User: The target is the YdhG-like domain-containing protein from Pseudomonadota.
Target sequence: MQDEIIERLKILVLSVEPNAGFVEKYGGVIVESIAGQPKSQFCGVFAYTSHVSLEFTHGAQLDDPDEILEGRGKRRRHIKLVGLSDIVEKRCEDFLSQAYRLTGFKTVSSDQLLKPG
Starting nanobody, numbered sequentially along the chain: QVQLVESGGGSVQAGGSLRLSCAASGNTSSASTYGWFRQAPGKEREGVAALFVIIRLEYYADSVKGRFTVSLDNAKNTVYLQMNSLKPEDTALYYCAARTEFRLYKVLNYKEYEYWGQGTQVTVSA

Co-folded model of the target and the binder:
Amino acid sequence: MQDEIIERLKILVLSVEPNAGFVEKYGGVIVESIAGQPKSQFCGVFAYTSHVSLEFTHGAQLDDPDEILEGRGKRRRHIKLVGLSDIVEKRCEDFLSQAYRLTGFKTVSSDQLLKPG
Amino acid sequence: QVQLVESGGGSVQAGGSLRLSCAASGNTSSASTYGWFRQAPGKEREGVAALFVIIRLEYYADSVKGRFTVSLDNAKNTVYLQMNSLKPEDTALYYCAARTEFRLYKVLNYKEYEYWGQGTQVTVSA
């Protein structure tokens, strides 16, 4: 189940940005809007024991009127996915599109690079 | 331009199965999503199942989860709806639909679809 969710999310990322770079780290993938540039990362997909987490580097800036995004940090937010239908129900395409559009206005410093947990 | 032709409808007793086919032609490479919809007399057209072609993701209405399966045969450009454990409330005119814009929002809303077949009748008797 989790491997299927990760694979579908990677395909969805490519539908938003065909030139996205994937870096395998921490048992998942980090997504760079400019392949090979760590400061261009904007999301990551990580497997946990009971779910997959789709994490957004600047998730606090995403438009989220239905409060779907989770997280308490200053910048990061995430979506927990336990099944394939969550990709639709939790609006992953919309949040990925918003997060990708933000990459034209922000880069991350090295201390902001994504890590699980 | 995508043309859609449904077939495979008919009459069946409750508990039975049917497989609907939707033959797609024309500019089928432009279709991002196929949907199956149904309309019973006096009711609004409702979404039953959707197939996101690029991400190979199936999505179902709660009323049919576990009983219906949508699939695509790329070689034949044909979308299928396998309907198992049919109930009298599944009786309806079933439509195949397609759209070109890729988005996951409102995928079971008939107003989001551009191309439509003419429908095939499914009748489930008690």
């Amino acid at each position: 189940m989790q491997d299927e969710i990760i694979e579908r999310l990677k395909i969805l990322v490519l539908s938003v940005e065909p030139n996205a770079g994937f870096v395998e780290k921490y048992g998942g993938v980090i997504v760079e809007s400019i392949a090979g540039q760590p400061k261009s990362q904007f999301c990551g997909v990580f497997a946990y024991t009971s779910h997959v987490s789709l994490e957004f580097t600047h998730g606090a800036q995403l438009d989220d009127p239905d409060e779907i995004l989770e997280g308490r940090g200053k910048r990061r937010r995430h979506i927990k996915l336990v099944g394939l239908s969550d990709i639709v129900e939790k609006r992953c395409e919309d949040f990925l599109s918003q997060a990708y559009r933000l990459t034209g206005f922000k880069t991350v410093s090295s201390d902001q690079l994504l890590k699980p947990g | 331009q995508v043309q859609l032709v449904e077939s495979g409808g008919g009459s069946v007793q409750a508990g039975g199965s049917l497989r609907l086919s939707c033959a797609a032609s024309g500019n089928t490479s432009s279709a991002s999503t196929y949907g199956w919809f149904r309309q019973a007399p006096g009711k609004e057209r409702e979404g039953v199942a959707a197939l996101f072609v690029i991400i190979r993701l199936e999505y179902y209405a709660d009323s049919v989860k576990g009983r219906f399966t949508v699939s695509l045969d790329n070689a034949k450009n044909t979308v299928y709806l396998q309907m198992n454990s049919l109930k009298p409330e599944d009786t309806a005119l079933y439509y195949c639909a397609a759209r070109t814009e890729f988005r996951l929002y409102k995928v079971l809303n008939y107003k989001e679809y551009e191309y439509w077949g003419q429908g095939t009748q499914v009748t489930v008797s008690a």
The structures are computed, and so is every effect on binding, which comes from scoring the modelled interface and not from an experiment.
Round 1 makes three swaps: p.Phe52Met and p.Ile55Phe in CDR2, and p.Leu104Ile in CDR3. What do the old residues do, and how does the set fare?

Expert: In the starting design, the template for now, Phe52 lies against target Val88. Ile55 packs on target Ile11 and Leu12, and its backbone hydrogen-bonds to target Arg8. Leu104 rests on target Leu12, Ile87 and Glu93. Together the swaps are predicted to impair binding by a wide margin, so the template stands. The model no longer places the three new residues dependably. All are still nonpolar, so shape and size may matter here as much as greasiness, but the round can't say which swap hurts.

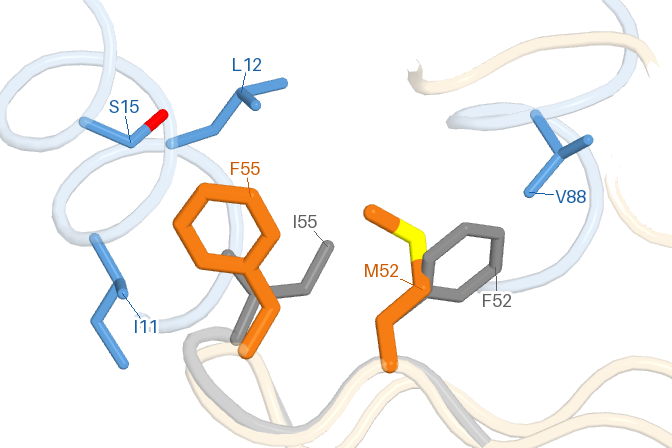
Binder swaps p.Ile55Phe and p.Phe52Met laid onto the earlier pose, near target Ile11, Leu12, Ser15 and Val88, with old side chains gray, new ones orange and target residues blue. These views use one predicted model apiece and draw its polar contacts as dashes; the text counts only contacts that most of the models share.

User: Round 2 stays in CDR2, with p.Phe52Trp and p.Ile54Ser.

Expert: Phe52 still packs on target Val88, while Ile54 only grazes target Ile11. The pair ranks much lower than the template and is dropped. Neither new residue has a reliable position in the model. Trp is bulkier than Phe, and Ser gives up a nonpolar side chain beside a nonpolar target residue; either could contribute.

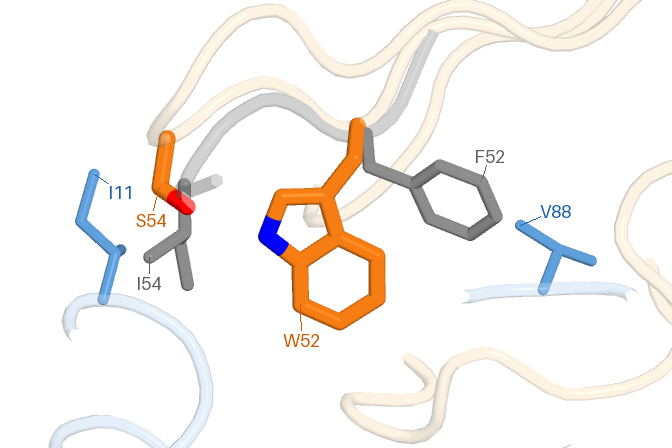
Binder swaps p.Phe52Trp and p.Ile54Ser laid onto the earlier pose, near target Ile11 and Val88.

User: Round 3 combines p.Phe52Ile, p.Ile54Leu and p.Arg103Gly. The last is in CDR3.

Expert: Arg103 makes only a marginal contact with target Glu93; the other two are as before. This set is predicted to strengthen binding, plainly though not hugely, and all three swaps are carried into the template. Ile52 has no lasting contact with the target, Leu54 lightly meets target Ile11 and Ser15, and Gly103 remains at the edge of Glu93. The clearest gain is at an unchanged residue: the backbone of Leu104 now hydrogen-bonds to target Glu93. That may outweigh the binder's Asp62 coming near target Glu89, where like charges repel. Credit belongs to the set, not to any one swap.

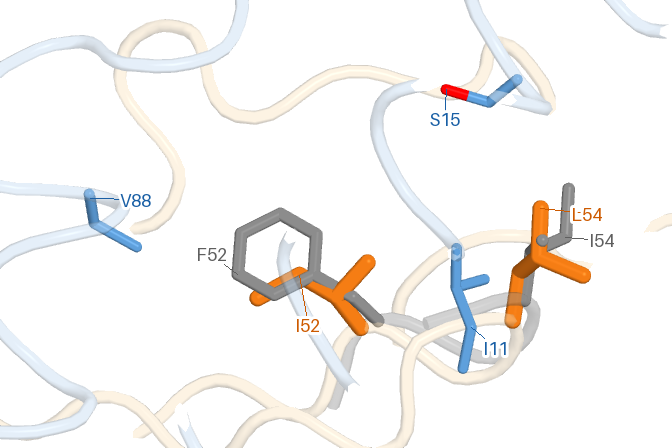
Binder swaps p.Ile54Leu and p.Phe52Ile, near target Ile11, Ser15 and Val88.

User: Round 4 returns to CDR2 with p.Arg56Tyr and p.Tyr59Met.

Expert: In the new template, Arg56 forms a salt bridge with target Glu7 and a backbone hydrogen bond to target Arg8, despite sitting close to that residue's like charge. Tyr59 packs on target Ser85, Val88 and Glu89 and hydrogen-bonds to Glu89. The double swap comes out behind in the prediction, and the template is unchanged. Tyr56 just brushes Arg8; Met59 keeps Ser85 and Val88 but not Glu89. Leu54 does gain packing on target Ile11, and Ile55 on Arg8. The likely cost is polar: a salt bridge and hydrogen bonds disappear, and neither Tyr nor Met carries a charge to replace Arg.

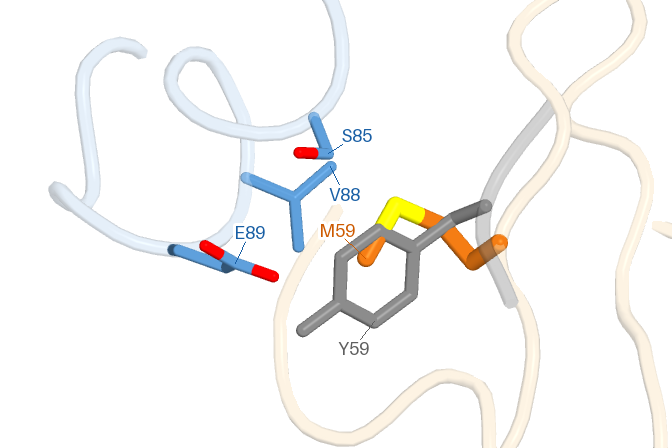
Binder swap p.Tyr59Met, near target Ser85, Val88 and Glu89.

User: Round 5 has p.Ile55Thr in CDR2, plus p.Leu104Phe and p.Val107Ile in CDR3.

Expert: Ile55 packs on target Ile11 and has its backbone bond to Arg8. Leu104 covers target Ile87, Val88 and Glu93 and bonds to Glu93 through its backbone. Val107 has only slight contact with Val88. The trio is predicted to be badly damaging and goes no further. None of the new residues is placed with confidence. Thr is more polar than Ile, a poorer match for a nonpolar neighbor, and Phe is larger than Leu; their shares can't be separated.

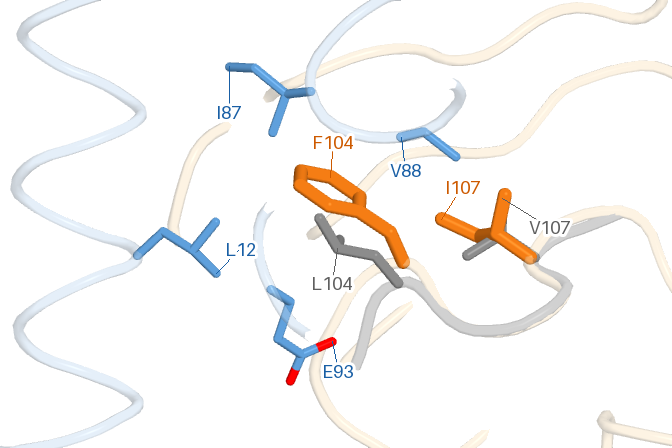
Binder swaps p.Leu104Phe and p.Val107Ile laid onto the earlier pose, near target Leu12, Ile87, Val88 and Glu93.

User: Round 6 is all CDR3: p.Gly103Arg, which restores the original residue, and p.Leu104Gln.

Expert: Gly103 sits at the margin near target Glu93, and Leu104 is the residue packed on Ile87, Val88 and Glu93. The pair ranks far lower, so Gly103 and Leu104 stay. The model offers no trustworthy placement for either replacement. Polar Gln is a weak substitute for Leu beside Ile87 and Val88, which is a plausible reason, though Arg103 changes at the same time.

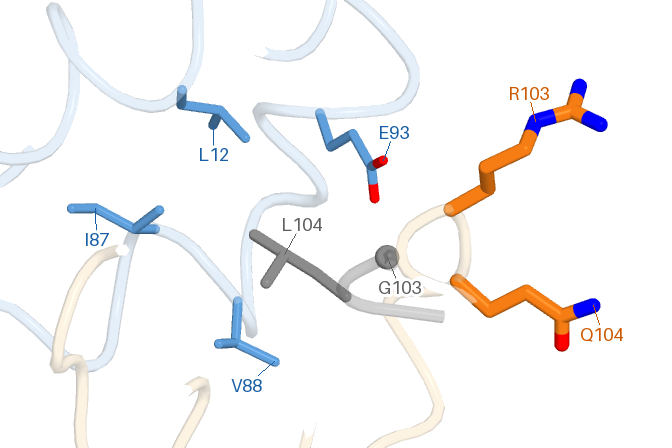
Binder swaps p.Leu104Gln and p.Gly103Arg laid onto the earlier pose, near target Leu12, Ile87, Val88 and Glu93.

User: Round 7 pairs p.Arg56Ser in CDR2 with p.Lys106Gly in CDR3.

Expert: Arg56 holds the salt bridge to target Glu7 and the backbone bond to Arg8; Lys106 has no stable contact with the target. The prediction puts this variant far behind, and the template remains. Both positions lose a dependable pose. Ser is short and uncharged, so it can't supply the salt bridge, but flexible Gly106 may also play a part.

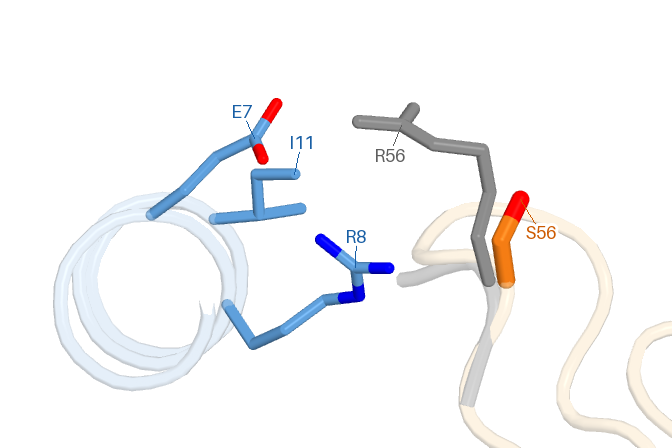
Binder swap p.Arg56Ser laid onto the earlier pose, near target Glu7, Arg8 and Ile11.

User: Round 8 makes p.Arg56Met and p.Gly103Leu.

Expert: The old contacts are Arg56 with target Glu7 and Arg8, and Gly103 faintly with Glu93. This pair is predicted to weaken binding, though less drastically than round 7, and isn't kept. Met56 only skims Arg8, and Leu103 finds no steady partner. Leu54 gains packing on target Ile11, but Phe102 loses Ser15 and Leu104 loses its backbone bond to Glu93. Uncharged Met can't replace Arg's salt bridge, which probably adds to those losses.

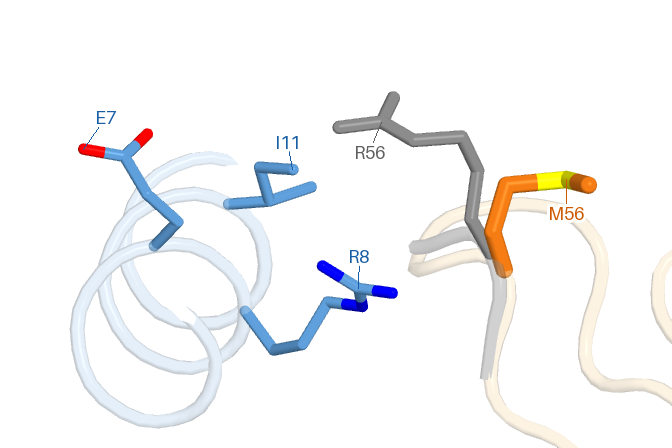
Binder swap p.Arg56Met, near target Glu7, Arg8 and Ile11.

User: Round 9 tries p.Arg56Trp with p.Leu104Phe.

Expert: These replace the salt-bridging Arg56 and the Leu104 that packs on target Ile87, Val88 and Glu93. Binding is predicted to be severely impaired; the template holds. Neither aromatic residue settles into a credible position. Trp brings bulk without charge, and Phe is larger than the Leu it replaces, so both may contribute.

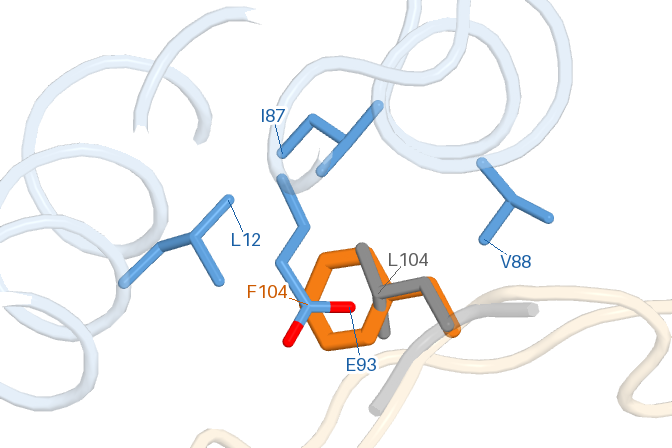
Binder swap p.Leu104Phe laid onto the earlier pose, near target Leu12, Ile87, Val88 and Glu93.

User: Round 10 is p.Ile55Thr with p.Tyr59Leu, both in CDR2.

Expert: Ile55 packs on target Ile11 and bonds to Arg8 through its backbone; Tyr59 packs on Ser85, Val88 and Glu89 and hydrogen-bonds to Glu89. The double swap ranks much lower and is discarded. The model can't fix either residue in place. Leu lacks the hydroxyl that lets Tyr hydrogen-bond, and Thr is less greasy than Ile, so each is a reasonable suspect.

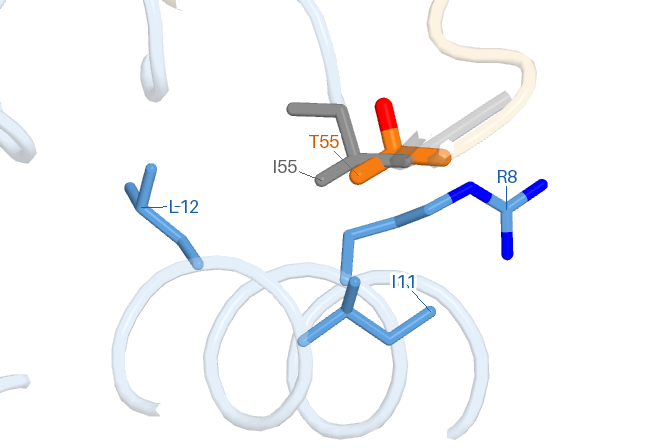
Binder swap p.Ile55Thr laid onto the earlier pose, near target Arg8, Ile11 and Leu12.

User: Round 11 introduces two charges, p.Arg56Asp and p.Leu104Lys.

Expert: Arg56 pairs with target Glu7, and Leu104 lies on target Ile87, Val88 and Glu93. The result is predicted to be strongly damaging, leaving the template as it was. Both new side chains lack a believable pose. Asp would put a negative charge near negative Glu7, and Lys places a charge beside nonpolar Ile87 and Val88, even with Glu93 nearby.

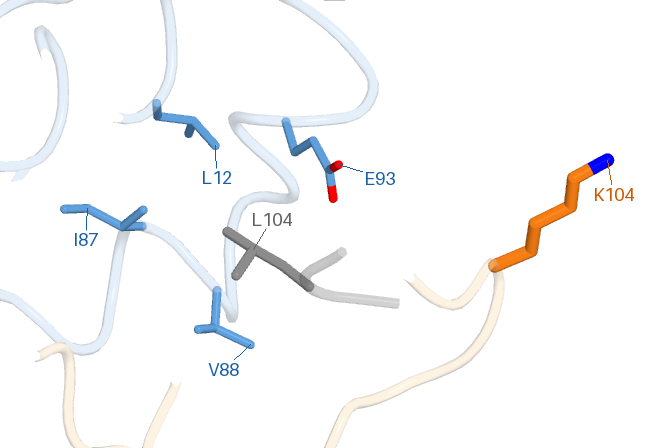
Binder swap p.Leu104Lys laid onto the earlier pose, near target Leu12, Ile87, Val88 and Glu93.

User: Round 12 keeps p.Leu104Lys but joins it to p.Tyr59Thr.

Expert: Tyr59 is the residue on target Ser85, Val88 and Glu89, and Leu104 the one on Ile87, Val88 and Glu93. Again the variant falls far behind in the prediction and isn't adopted. No firm placement survives at either site. Thr is much smaller than Tyr and has no ring to cover Val88, while Lys104 has the same drawback as before.

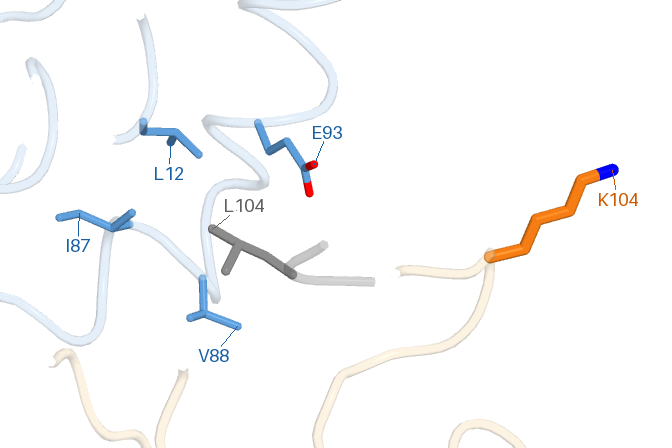
Binder swap p.Leu104Lys from round 12 laid onto the earlier pose, near target Leu12, Ile87, Val88 and Glu93.

User: Round 13 is p.Leu57Tyr in CDR2 and p.Leu104Pro in CDR3.

Expert: Leu57 packs on target Leu84 and Ile87; Leu104 covers Ile87, Val88 and Glu93. The pair is predicted to weaken binding greatly, so both leucines stay. Neither replacement is confidently positioned. Tyr is larger and more polar than Leu, and Pro's rigid ring can restrict a loop; the round doesn't separate them.

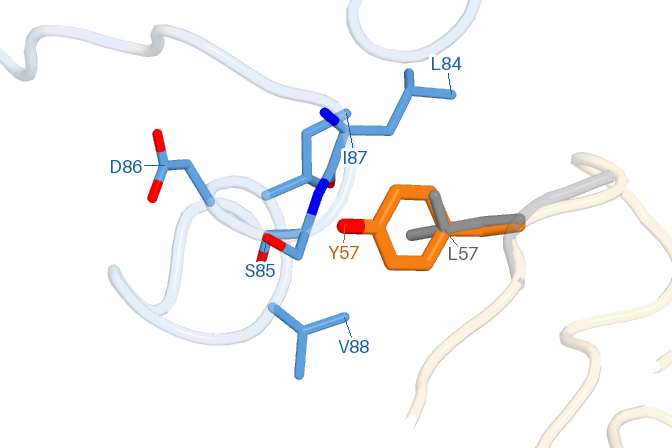
Binder swap p.Leu57Tyr laid onto the earlier pose, near target Leu84, Ser85, Asp86, Ile87 and Val88.

User: Round 14 has p.Leu54Tyr, p.Phe102Tyr and p.Gly103Lys.

Expert: Leu54 lightly touches target Ile11 and Ser15, Phe102 packs on Leu12 and Ser15, and Gly103 is peripheral to Glu93. The trio ranks well below the template and is rejected. All three lose a reliable pose. Phe102 to Tyr adds a polar hydroxyl near nonpolar Leu12, one possible cost among three changes.

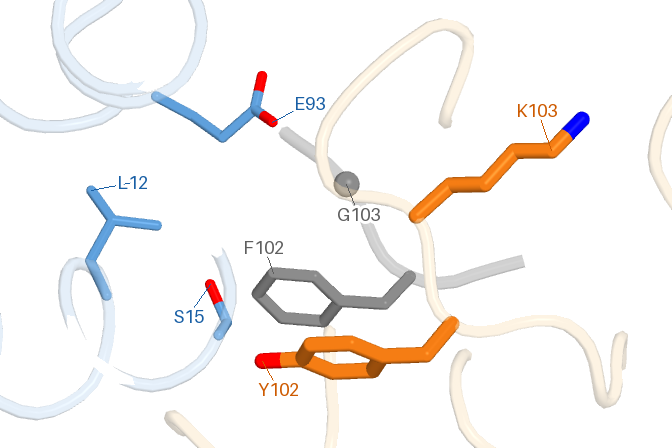
Binder swaps p.Phe102Tyr and p.Gly103Lys, near target Leu12, Ser15 and Glu93.

User: Round 15 makes p.Ile55Tyr, p.Tyr59Trp and p.Leu104Ala.

Expert: All three old residues are established contacts: Ile55 with target Arg8 and Ile11, Tyr59 with Ser85, Val88 and Glu89, Leu104 with Ile87, Val88 and Glu93. The combination is predicted to impair binding heavily; nothing carries over. The model has no sure position for any of them. Ala is too small to cover what Leu covers, and Tyr and Trp are bulkier than the residues they replace, so size mismatch is a fair guess.

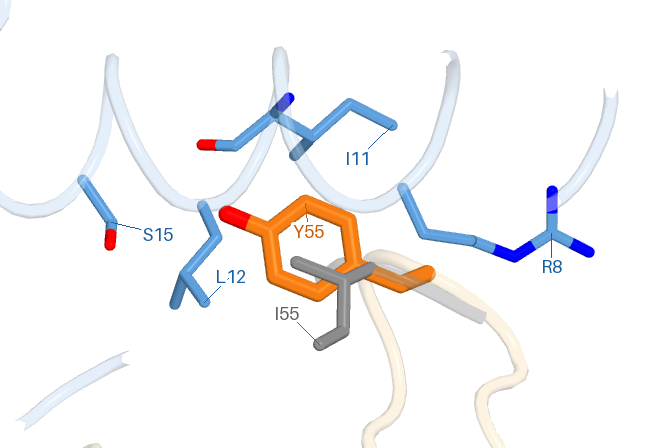
Binder swap p.Ile55Tyr laid onto the earlier pose, near target Arg8, Ile11, Leu12 and Ser15.

User: Round 16 is p.Leu57Tyr, p.Gly103Asn and p.Leu104Tyr.

Expert: Leu57 sits on target Leu84 and Ile87, Gly103 beside Glu93, and Leu104 on Ile87, Val88 and Glu93. The set comes out far behind, and the template persists. Its new residues have no dependable placement. Two leucines facing nonpolar target residues become larger, more polar tyrosines, which may explain much of the drop, with Asn103 an added uncertainty.

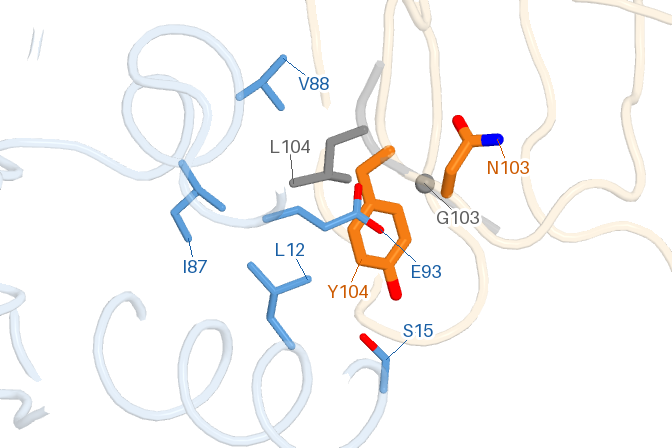
Binder swaps p.Leu104Tyr and p.Gly103Asn laid onto the earlier pose, near target Leu12, Ser15, Ile87, Val88 and Glu93.

User: Round 17 exchanges one branched shape for another: p.Ile55Leu and p.Leu57Ile.

Expert: Ile55 packs on target Ile11 with its backbone bonded to Arg8, and Leu57 packs on Leu84 and Ile87. The pair is predicted to improve binding by a large margin, and both swaps join the template. Leu55 keeps the Arg8 bond and Ile11 and adds Leu12; Ile57 retains both of its partners. Leu54 now packs on Ile11 too, and Asp62 no longer crowds Glu89, although Arg56 loses its backbone bond to Arg8. Broader nonpolar contact is the likely benefit, but the two swaps share it.

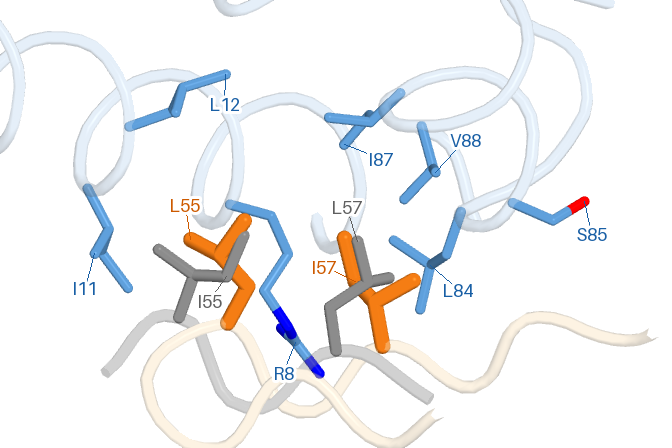
Binder swaps p.Ile55Leu and p.Leu57Ile, near target Arg8, Ile11, Leu12, Leu84, Ser85, Ile87 and Val88.

User: Round 18 reverses one of those with p.Ile57Leu and adds p.Glu58Gly.

Expert: Ile57 packs on target Leu84 and Ile87, and Glu58 makes a slight contact with Ser85. The pair is predicted to be tolerated, with binding essentially unchanged, so the template isn't replaced. Leu57 keeps Leu84 but not Ile87, and Gly58 has no steady contact. Meanwhile the binder's Lys65 gains a salt bridge with target Glu89, which may offset the lost packing.

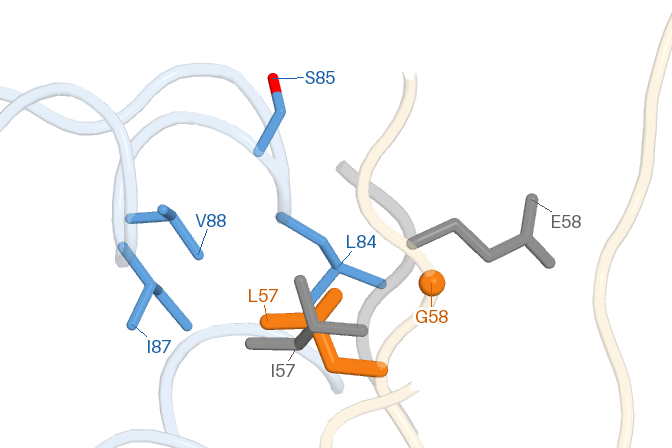
Binder swaps p.Ile57Leu and p.Glu58Gly, near target Leu84, Ser85, Ile87 and Val88.

User: Which design finishes best, and what does this target want from a binder?

Expert: The round 17 design, which is predicted to bind far better than the start. It carries p.Phe52Ile, p.Ile54Leu, p.Ile55Leu, p.Leu57Ile and p.Arg103Gly.
Final nanobody sequence: QVQLVESGGGSVQAGGSLRLSCAASGNTSSASTYGWFRQAPGKEREGVAALIVLLRIEYYADSVKGRFTVSLDNAKNTVYLQMNSLKPEDTALYYCAARTEFGLYKVLNYKEYEYWGQGTQVTVSA

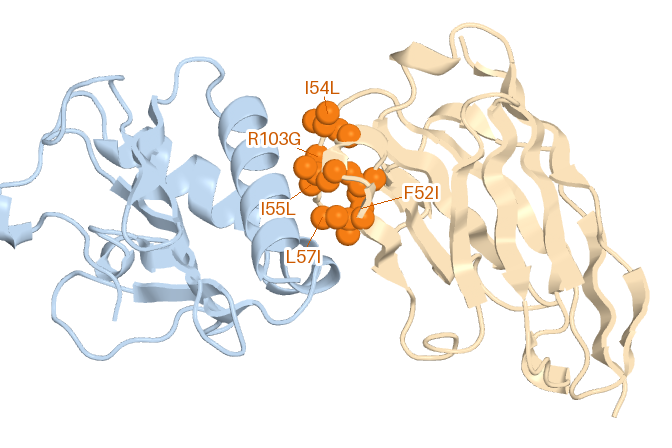
The whole final complex, with the target pale blue, the binder pale orange and the side chains that differ from the start shown as orange spheres.

The predictions favor a nonpolar binder surface against the target's helices, with a few polar contacts at its edge. At 54 and 55, Leu suits target Ile11 and Leu12; Ser or Tyr at 54, and Phe, Thr or Tyr at 55, appear only in losing sets. Position 57 wants Ile or Leu against Leu84 and Ile87, not Tyr. In CDR3, keep Phe102 on Leu12 and Ser15, and Leu104 on Leu12, Ile87, Val88 and Glu93. Every replacement of Leu104, whether smaller, larger, polar or charged, falls in a losing round, though always alongside other swaps.

Tyr59 is best left alone: Met, Leu, Thr and Trp all accompany losses. The same goes for Arg56, even though the final model no longer shows its salt bridge to Glu7. Position 52 does well with Ile despite its lack of steady contact, and 103 with Gly; the contacts don't fully explain either. Avoid bulky aromatics at 55, 57 and 104, and polar or charged side chains where Leu104 sits. Because nearly every round mixes swaps, these are preferences to test one at a time, not settled rules.